# Shaping a nanobody against a Sinorhizobium methyltransferase

The surface this nanobody covers combines exposed tryptophans and a leucine with a scattering of arginines and lysines, spread across loops and neighboring helices. It belongs to a putative uroporphyrin-III C-methyltransferase from Sinorhizobium, possibly just one domain of that protein. All structures here are models, and the effects on binding are estimates that no experiment has tested.

Target sequence: MITSPYVFNYGSQGTMWTSGKISEKDVKLKRAYESPTDSDGKRILVDRLWPRGIRKTDAAIDHWATELAPSTELRKWFAHDPSLWEEFRRRYAAEIEAHREELDRLHDLALIDPITLVYAARDETHNDAVVLREFLLAHR

Starting nanobody: QVQLQESGGGLVQAGGSLRLSCAASGSISDDDDVTWYRQAPGKQREWVATMLDDGQTFYASSVEGRFTLSRDNAKNTVYLQMNSLKPEDTAVYYCNLDDEDDDYWGQGTQVTVSS

Backbone model:
Amino acid sequence: MITSPYVFNYGSQGTMWTSGKISEKDVKLKRAYESPTDSDGKRILVDRLWPRGIRKTDAAIDHWATELAPSTELRKWFAHDPSLWEEFRRRYAAEIEAHREELDRLHDLALIDPITLVYAARDETHNDAVVLREFLLAHR
Amino acid sequence: QVQLQESGGGLVQAGGSLRLSCAASGSISDDDDVTWYRQAPGKQREWVATMLDDGQTFYASSVEGRFTLSRDNAKNTVYLQMNSLKPEDTAVYYCNLDDEDDDYWGQGTQVTVSS
């Protein structure tokens, strides 16, 4: 019983749920205007609009996740107004859920190696990348 | 004001090709990215491809390798060449100019791919 492979394997399975969950260090945020570094891992652009003034060859963007970006209507309604932040988070959450398959893909990437969500906004605390990171960290 | 007109849609058999055109009534400005979206009945509008103002192109994974963007600046027109069409590509295709200040849409052109 004590030396049973089945008992050992089941004991080890207690770590599978922890290995299937990403941590804060696995999902980074970086403004598109900061220089890419090797520690960024896979760089995922999460804005609907490409950052102005940045060439594709300089951006080191591995994937443009336009399906996970806020809709044009939501982006323009929010207009970077912090007083709308909680409602923006709620509305954007609903949009993210419509693209569960793409969210799951990003989550799976972060399980293997850290990823960096790249965004253009000047407000580093009230932007789409912050919300998306929260969803990835809470995701199962 | 800019007005957009899509054309080139139609009925085609699977494996066939179509070329969509997005013609603008005004100049497409240096700041405008031209994006194609599509919407099938009962589904959300889906991003297809974007051409940046500097000519760089990006494609959704579902169409990459089959669809190609090009531009004719003299005609103020962006083209979407669609090859190896599948029934899943059936949708109304819209072109869009979006920047920080303006959001212009065409009326759409129907693409129907029969099996």

Numbering runs sequentially along each chain, without antibody conventions. Substitutions are always in the nanobody, and each step is compared with the working design, the best so far.

## Step 1: D33Q and D98A

In CDR1, Asp33 grazes target Trp50. In CDR3, Asp98 rests on target Leu49, hydrogen-bonds to Thr72 and forms salt bridges with Arg75 and Lys76. The pair is predicted to improve binding and enters the working design.

Gln33 packs against target Leu49 and Trp50 and hydrogen-bonds to the latter's backbone. Ala98 makes little contact, but nanobody Asp103 now pairs with target Arg48. These gains may outweigh the lost salt bridges, though neither substitution is tested alone.

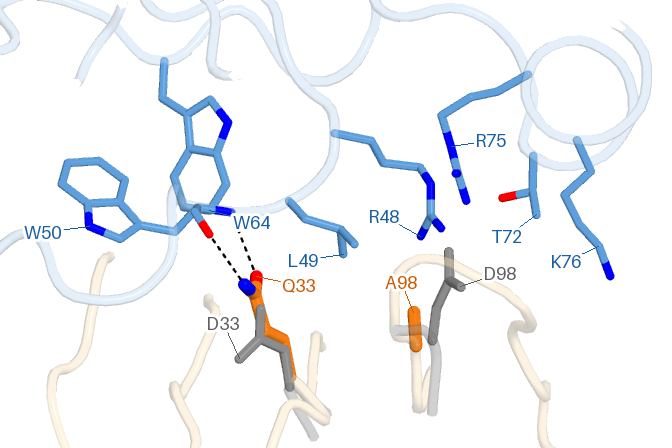
D33Q and D98A near target Leu49, Trp50, Arg75 and Lys76, with old side chains gray, new ones orange and target residues blue. The close-ups each come from a single predicted structure, whose polar contacts are dashed; only those that persist from model to model count as bonds in the text.

## Step 2: Q33L and F58G

Gln33 holds the contacts just described, while Phe58 in CDR2 lies against target Trp50, Lys56 and Trp64. Predicted binding is much weaker, and the model finds no reliable placement for the nanobody. Leucine lacks a side-chain hydrogen-bonding group and glycine has no side chain, so both changes plausibly undermine the grip around target Trp50.

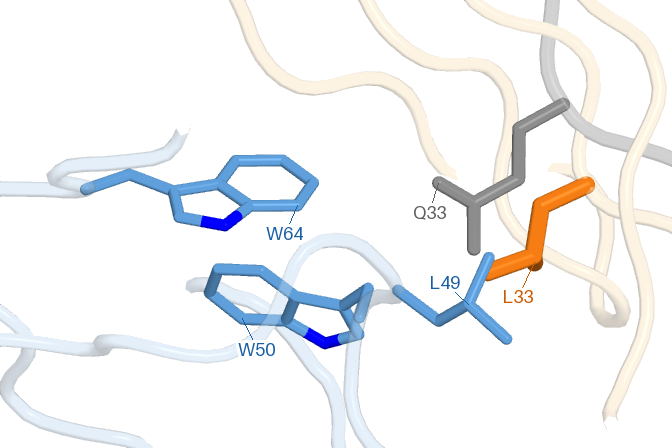
Q33L with target Leu49, Trp50 and Trp64.

## Step 3: F58A, E100D and D102G

Phe58 covers the tryptophans. In CDR3, Glu100 makes a backbone hydrogen bond with target Arg75, and Asp102 brushes Lys76. The set is predicted to impair binding.

Ala58 retains only target Lys56, and Gly102 skims Thr72. Asp100 gains a salt bridge to target Arg52 as nanobody Asp31 loses its own. Uncovering the tryptophans is a likely cost.

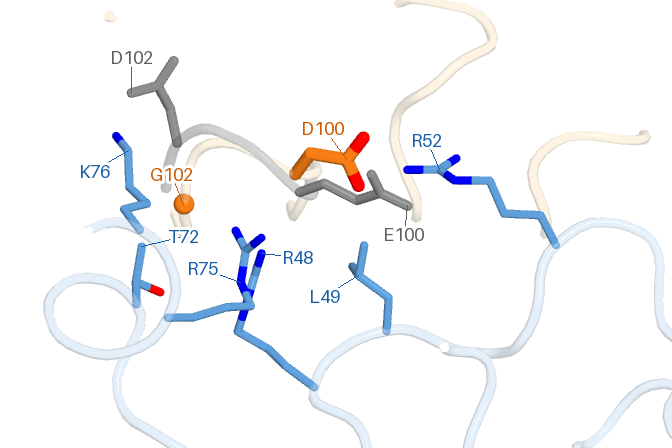
E100D and D102G near target Arg52, Thr72, Arg75 and Lys76.

## Step 4: F58Q and A98V

Phe58 changes alongside Ala98, which lightly touches target Arg48 and Leu49. Together they are predicted to diminish binding sharply.

Gln58 reaches the same residues as phenylalanine, and Val98 packs on target Leu49. A polar amide may suit the tryptophan patch poorly, or the branched valine may crowd CDR3.

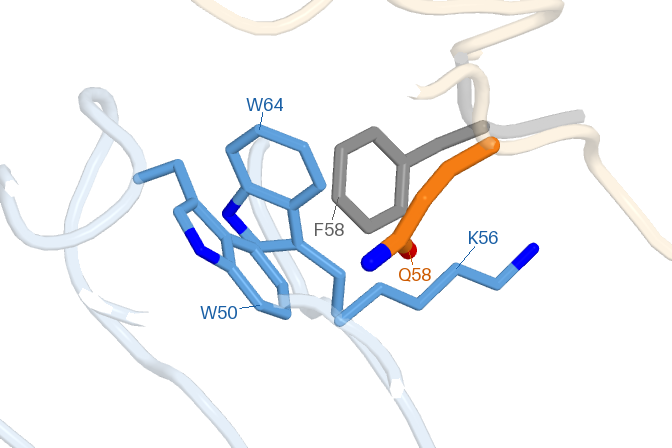
F58Q with target Trp50, Lys56 and Trp64.

## Step 5: L52W and F58Y

Leu52 in CDR2 shares target Trp50 with Phe58. Enlarging both is predicted to be very harmful. The new rings keep the same partners, so the contacts offer no explanation, although crowding is a possibility.

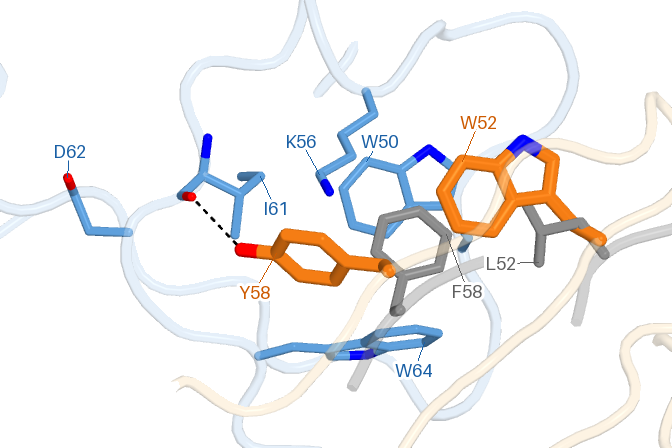
L52W and F58Y near target Trp50, Lys56 and Trp64.

## Step 6: D31N and F58G

Asp31 in CDR1 packs and forms a salt bridge with target Arg52, while Phe58 sits on the tryptophans. Predicted binding is far weaker.

Asn31 offers a backbone hydrogen bond instead, and Gly58 scarcely reaches target Lys56. As in step 2, the missing ring is a reasonable suspect.

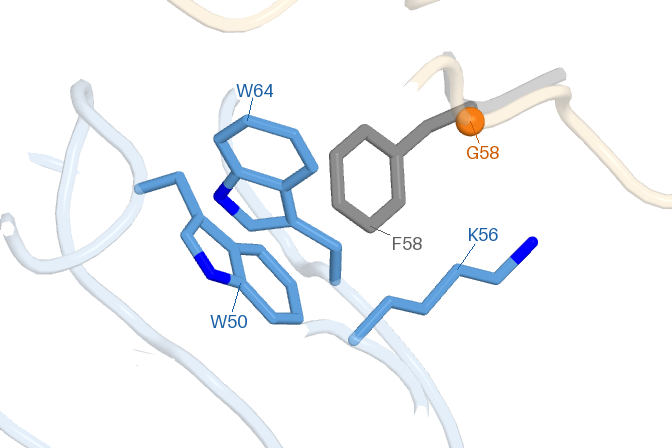
F58G with target Trp50, Lys56 and Trp64.

## Step 7: Q33V and D101K

Gln33 engages target Leu49 and Trp50, and Asp101 makes a backbone hydrogen bond with Lys76. These substitutions are predicted to diminish binding.

Val33 keeps only target Leu49, while the Lys101 bond goes to Arg75. Losing the Trp50 contact probably matters, and a positive charge may be unwelcome beside this basic helix.

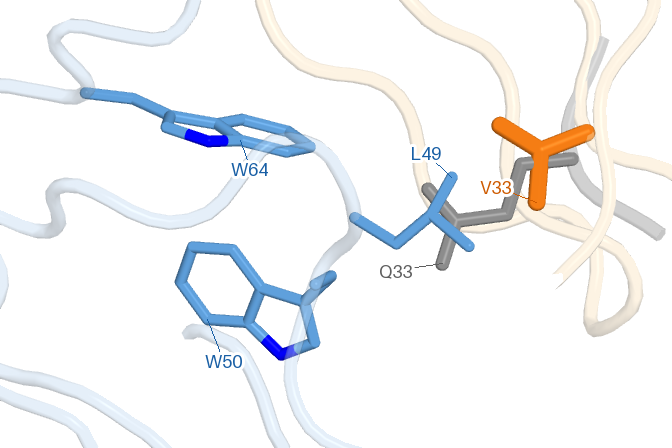
Q33V with target Leu49, Trp50 and Trp64.

## Step 8: D31N and D103Y

Asp31 pairs with target Arg52. Asp103 pairs with Arg48 and both packs and hydrogen-bonds with Thr72. Replacing the two is predicted to be harmless, but without a gain the working design stays.

Asn31 still leans on target Arg52, and Tyr103 spreads over Thr72, Glu73 and Lys76. Nanobody Arg45 and Trp105 also engage Glu73, perhaps compensating for the lost salt bridges.

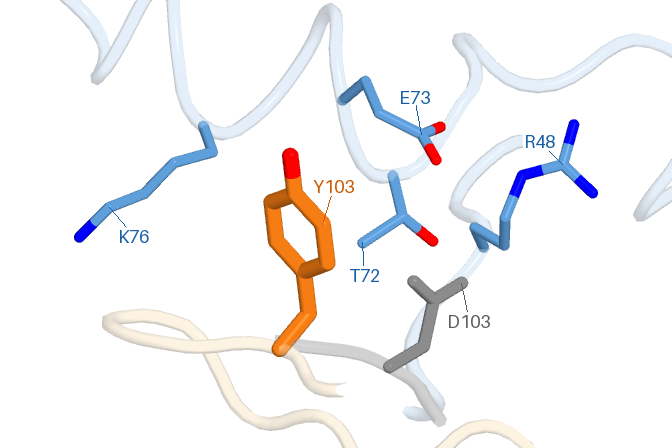
D103Y with target Arg48, Thr72, Glu73 and Lys76.

## Step 9: D31S, L52I and D99N

Asp31 holds target Arg52, Leu52 rests on Trp50, and Asp99 in CDR3 grazes Arg48, Leu49 and Arg75. Predicted binding is essentially unchanged, and the set is not kept.

Ile52 preserves the packing, while Ser31 and Asn99 make only glancing contact. The Asp31 salt bridge again appears dispensable.

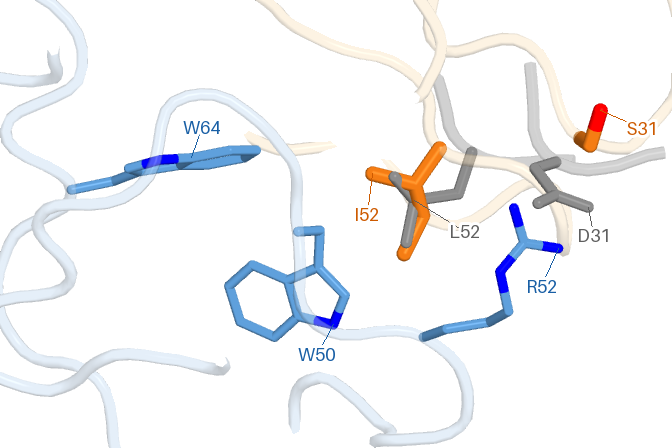
D31S and L52I near target Trp50, Arg52 and Trp64.

## Step 10: F58P and D103H

Phe58 covers the tryptophan patch, and Asp103 links target Arg48 and Thr72. This combination is predicted to impair binding severely, with no dependable bound arrangement emerging. Proline may distort the CDR2 strand as well as removing the aromatic ring, and histidine cannot supply the negative charge.

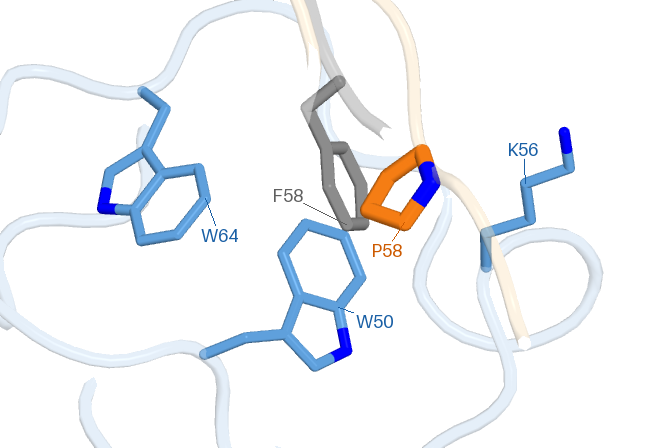
F58P with target Trp50, Lys56 and Trp64.

## Step 11: L52V, D99N and D101H

Leu52 contacts target Trp50, Asp99 makes only light contacts, and Asp101 bonds through its backbone to Lys76. The predicted effect is negligible, so the working design stands.

Val52 still packs, Asn99 remains peripheral and His101 keeps the backbone bond, which apparently does not require an acidic side chain.

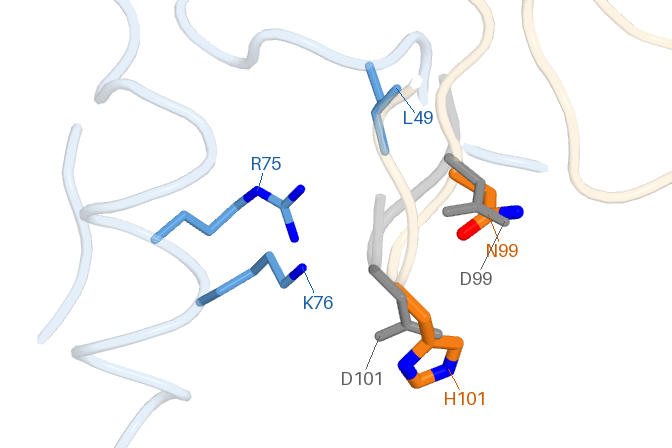
D99N and D101H near target Leu49, Arg75 and Lys76.

## Step 12: D53S, F58M and D99N

Asp53 in CDR2 has no persistent partner, Phe58 touches target Trp50, Lys56 and Trp64, and Asp99 grazes Arg48, Leu49 and Arg75. The trio is predicted to boost binding, and all three join the working design.

Met58 keeps phenylalanine's partners, Asn99 gains a backbone hydrogen bond with target Arg48, and Ser53 stays unengaged. Flexible, nonpolar methionine may fit the tryptophans better than a rigid ring. D99N brought no gain in earlier combinations, but the credit here cannot be assigned.

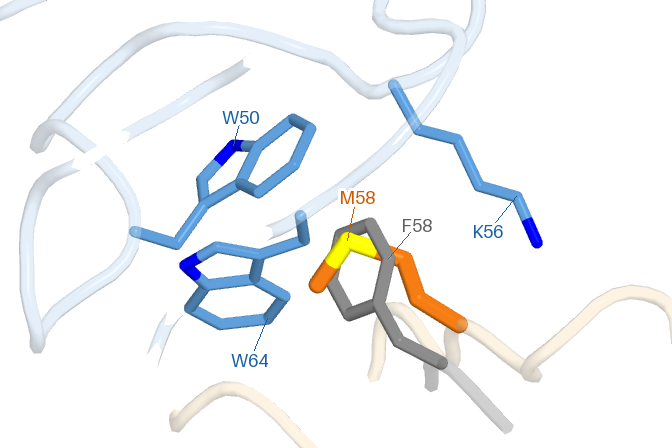
F58M with target Trp50, Lys56 and Trp64.

## Step 13: D30T, D31N and T50Y

In CDR1, Asp30 brushes target Arg52 and Asp31 pairs with it. In CDR2, Thr50 packs against target Trp64. Predicted binding is much weaker.

Thr30 loses contact, and Asn31 hydrogen-bonds to Arg52. Tyr50 reaches both tryptophans, while Met58 loses Trp64 and Asn99 its backbone bond. The ring may be too bulky, though neutralizing both aspartates could also contribute.

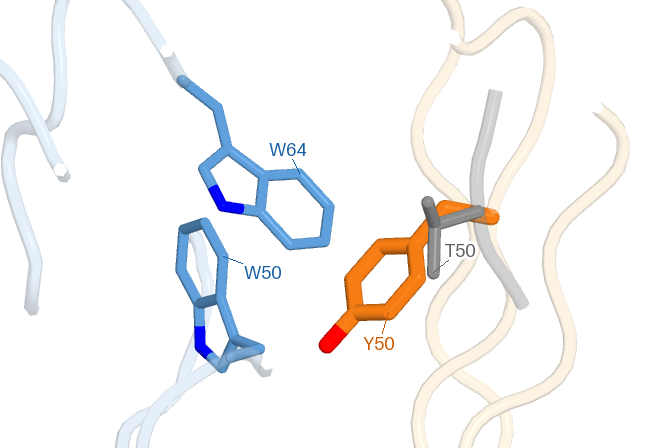
T50Y with target Trp50 and Trp64.

## Step 14: T57N, N99H and D102F

Thr57 in CDR2 and Asn99 make backbone hydrogen bonds with target Lys56 and Arg48, respectively, and Asp102 skims Arg48. The changes are predicted to be harmful.

Both bonds survive, but Phe102 finds only slight contact and nanobody Asp103 stops packing on target Thr72. Trading an acid for a largely unused ring may be a poor exchange on this basic surface.

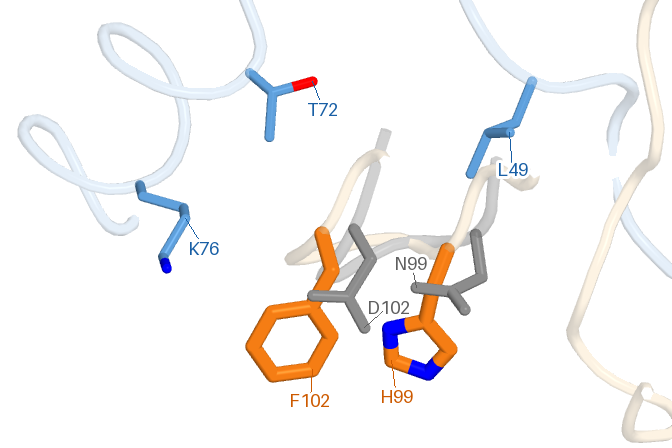
N99H and D102F near target Leu49, Thr72 and Lys76.

## Step 15: T50L, T57V and D103E

Thr50 touches target Trp64, Thr57 bonds to Lys56, and Asp103 holds Arg48 and Thr72. Predicted binding stays about level, and the set is not adopted.

Leu50 reaches both tryptophans, Val57 disengages and Glu103 reproduces aspartate's contacts. New framework salt bridges to target Lys56 and Glu67 may offset the losses. Met58 and Asn99 lose the same contacts as in step 13, so those alone probably do not explain that result.

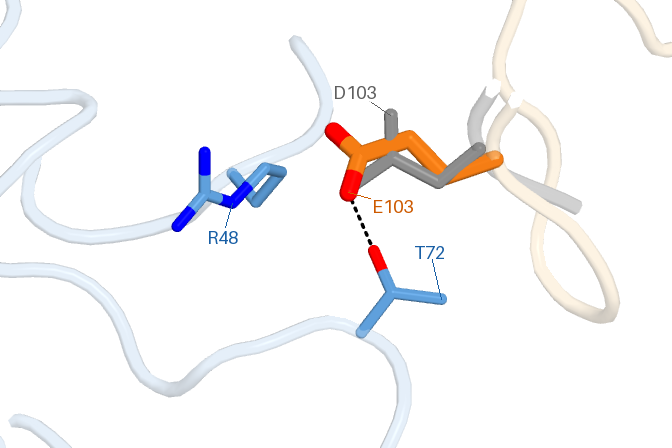
D103E with target Arg48 and Thr72.

## Step 16: Q33M, Q56E and D103E

Gln33 and Asp103 have their usual partners, while Gln56 in CDR2 lies against target Arg55 and hydrogen-bonds to the Lys56 backbone. The set is predicted to impair binding.

Met33 extends its packing to target Trp64 but loses the Trp50 hydrogen bond. Glu56 keeps its bond while shifting its packing to Lys56, and Glu103 retains its contacts. Extra nonpolar contact seems not to replace glutamine's bond at position 33.

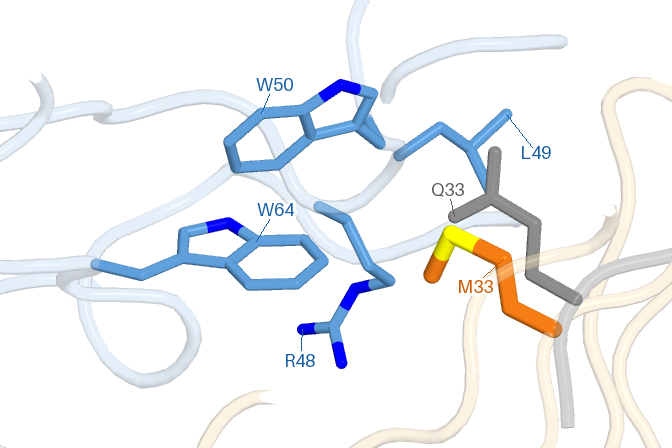
Q33M with target Arg48, Leu49, Trp50 and Trp64.

## Step 17: Q56H, E100D and D103E

Gln56 engages target Arg55 and Lys56, Glu100 packs on Leu49 and bonds to Arg75, and Asp103 holds Arg48 and Thr72. These substitutions are predicted to diminish binding greatly.

His56 loses contact, and neighboring Thr57 lets go too. Asp100 exchanges Leu49 packing for an Arg52 salt bridge, and Glu103 keeps only Arg48. The damage probably reflects loosening in both CDR2 and CDR3.

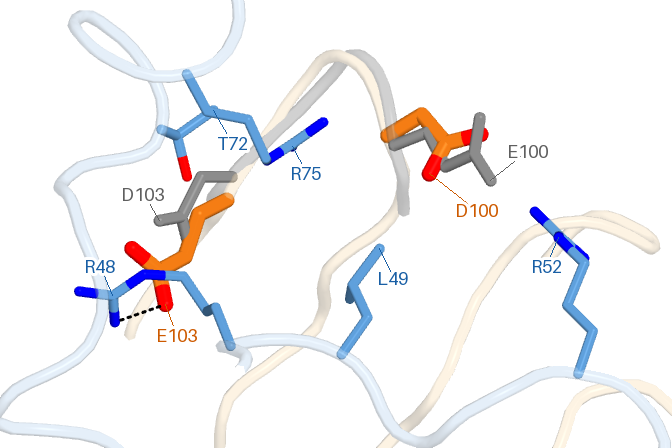
E100D and D103E near target Arg48, Leu49, Arg52, Thr72 and Arg75.

## What this target wants from a binder

The best design comes from step 12 and carries D33Q, D53S, F58M, D98A and D99N. Its predicted binding is much stronger than the starting nanobody's, with moderate confidence in the modeled interface.

Final nanobody: QVQLQESGGGLVQAGGSLRLSCAASGSISDDDQVTWYRQAPGKQREWVATMLSDGQTMYASSVEGRFTLSRDNAKNTVYLQMNSLKPEDTAVYYCNLANEDDDYWGQGTQVTVSS

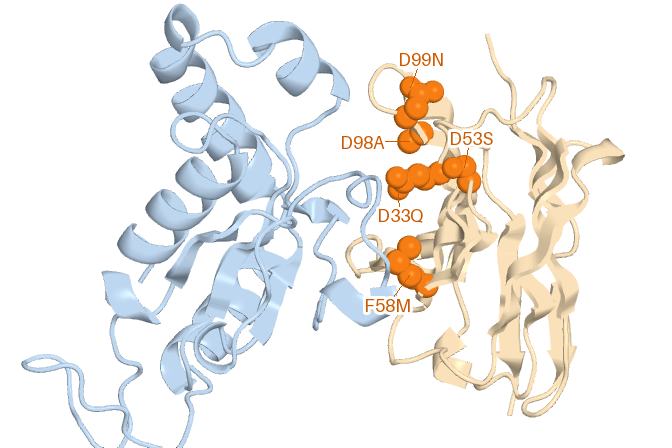
The final complex, with the target pale blue, the nanobody pale orange and side chains that differ from the start as orange spheres.

The predictions favor close but uncrowded packing over target Trp50 and Trp64. That means methionine or phenylalanine at nanobody position 58, an aliphatic residue at 52, and threonine or leucine at 50. They also favor glutamines at 33 and 56, which combine packing with hydrogen bonds to the target backbone. CDR3 does best in the models with alanine at 98, backbone bonds from 99 to 101, and an acid at 103 facing target Arg48, although tyrosine can be accommodated there.

Because substitutions always come in groups, the cautions are inferences. The predictions disfavor tiny, polar or proline residues at 58, bulky aromatics at 50 and 52, and nonpolar replacements at 33. Extra salt bridges to target Arg52 do not appear to compensate for lost packing and hydrogen bonds around the tryptophans.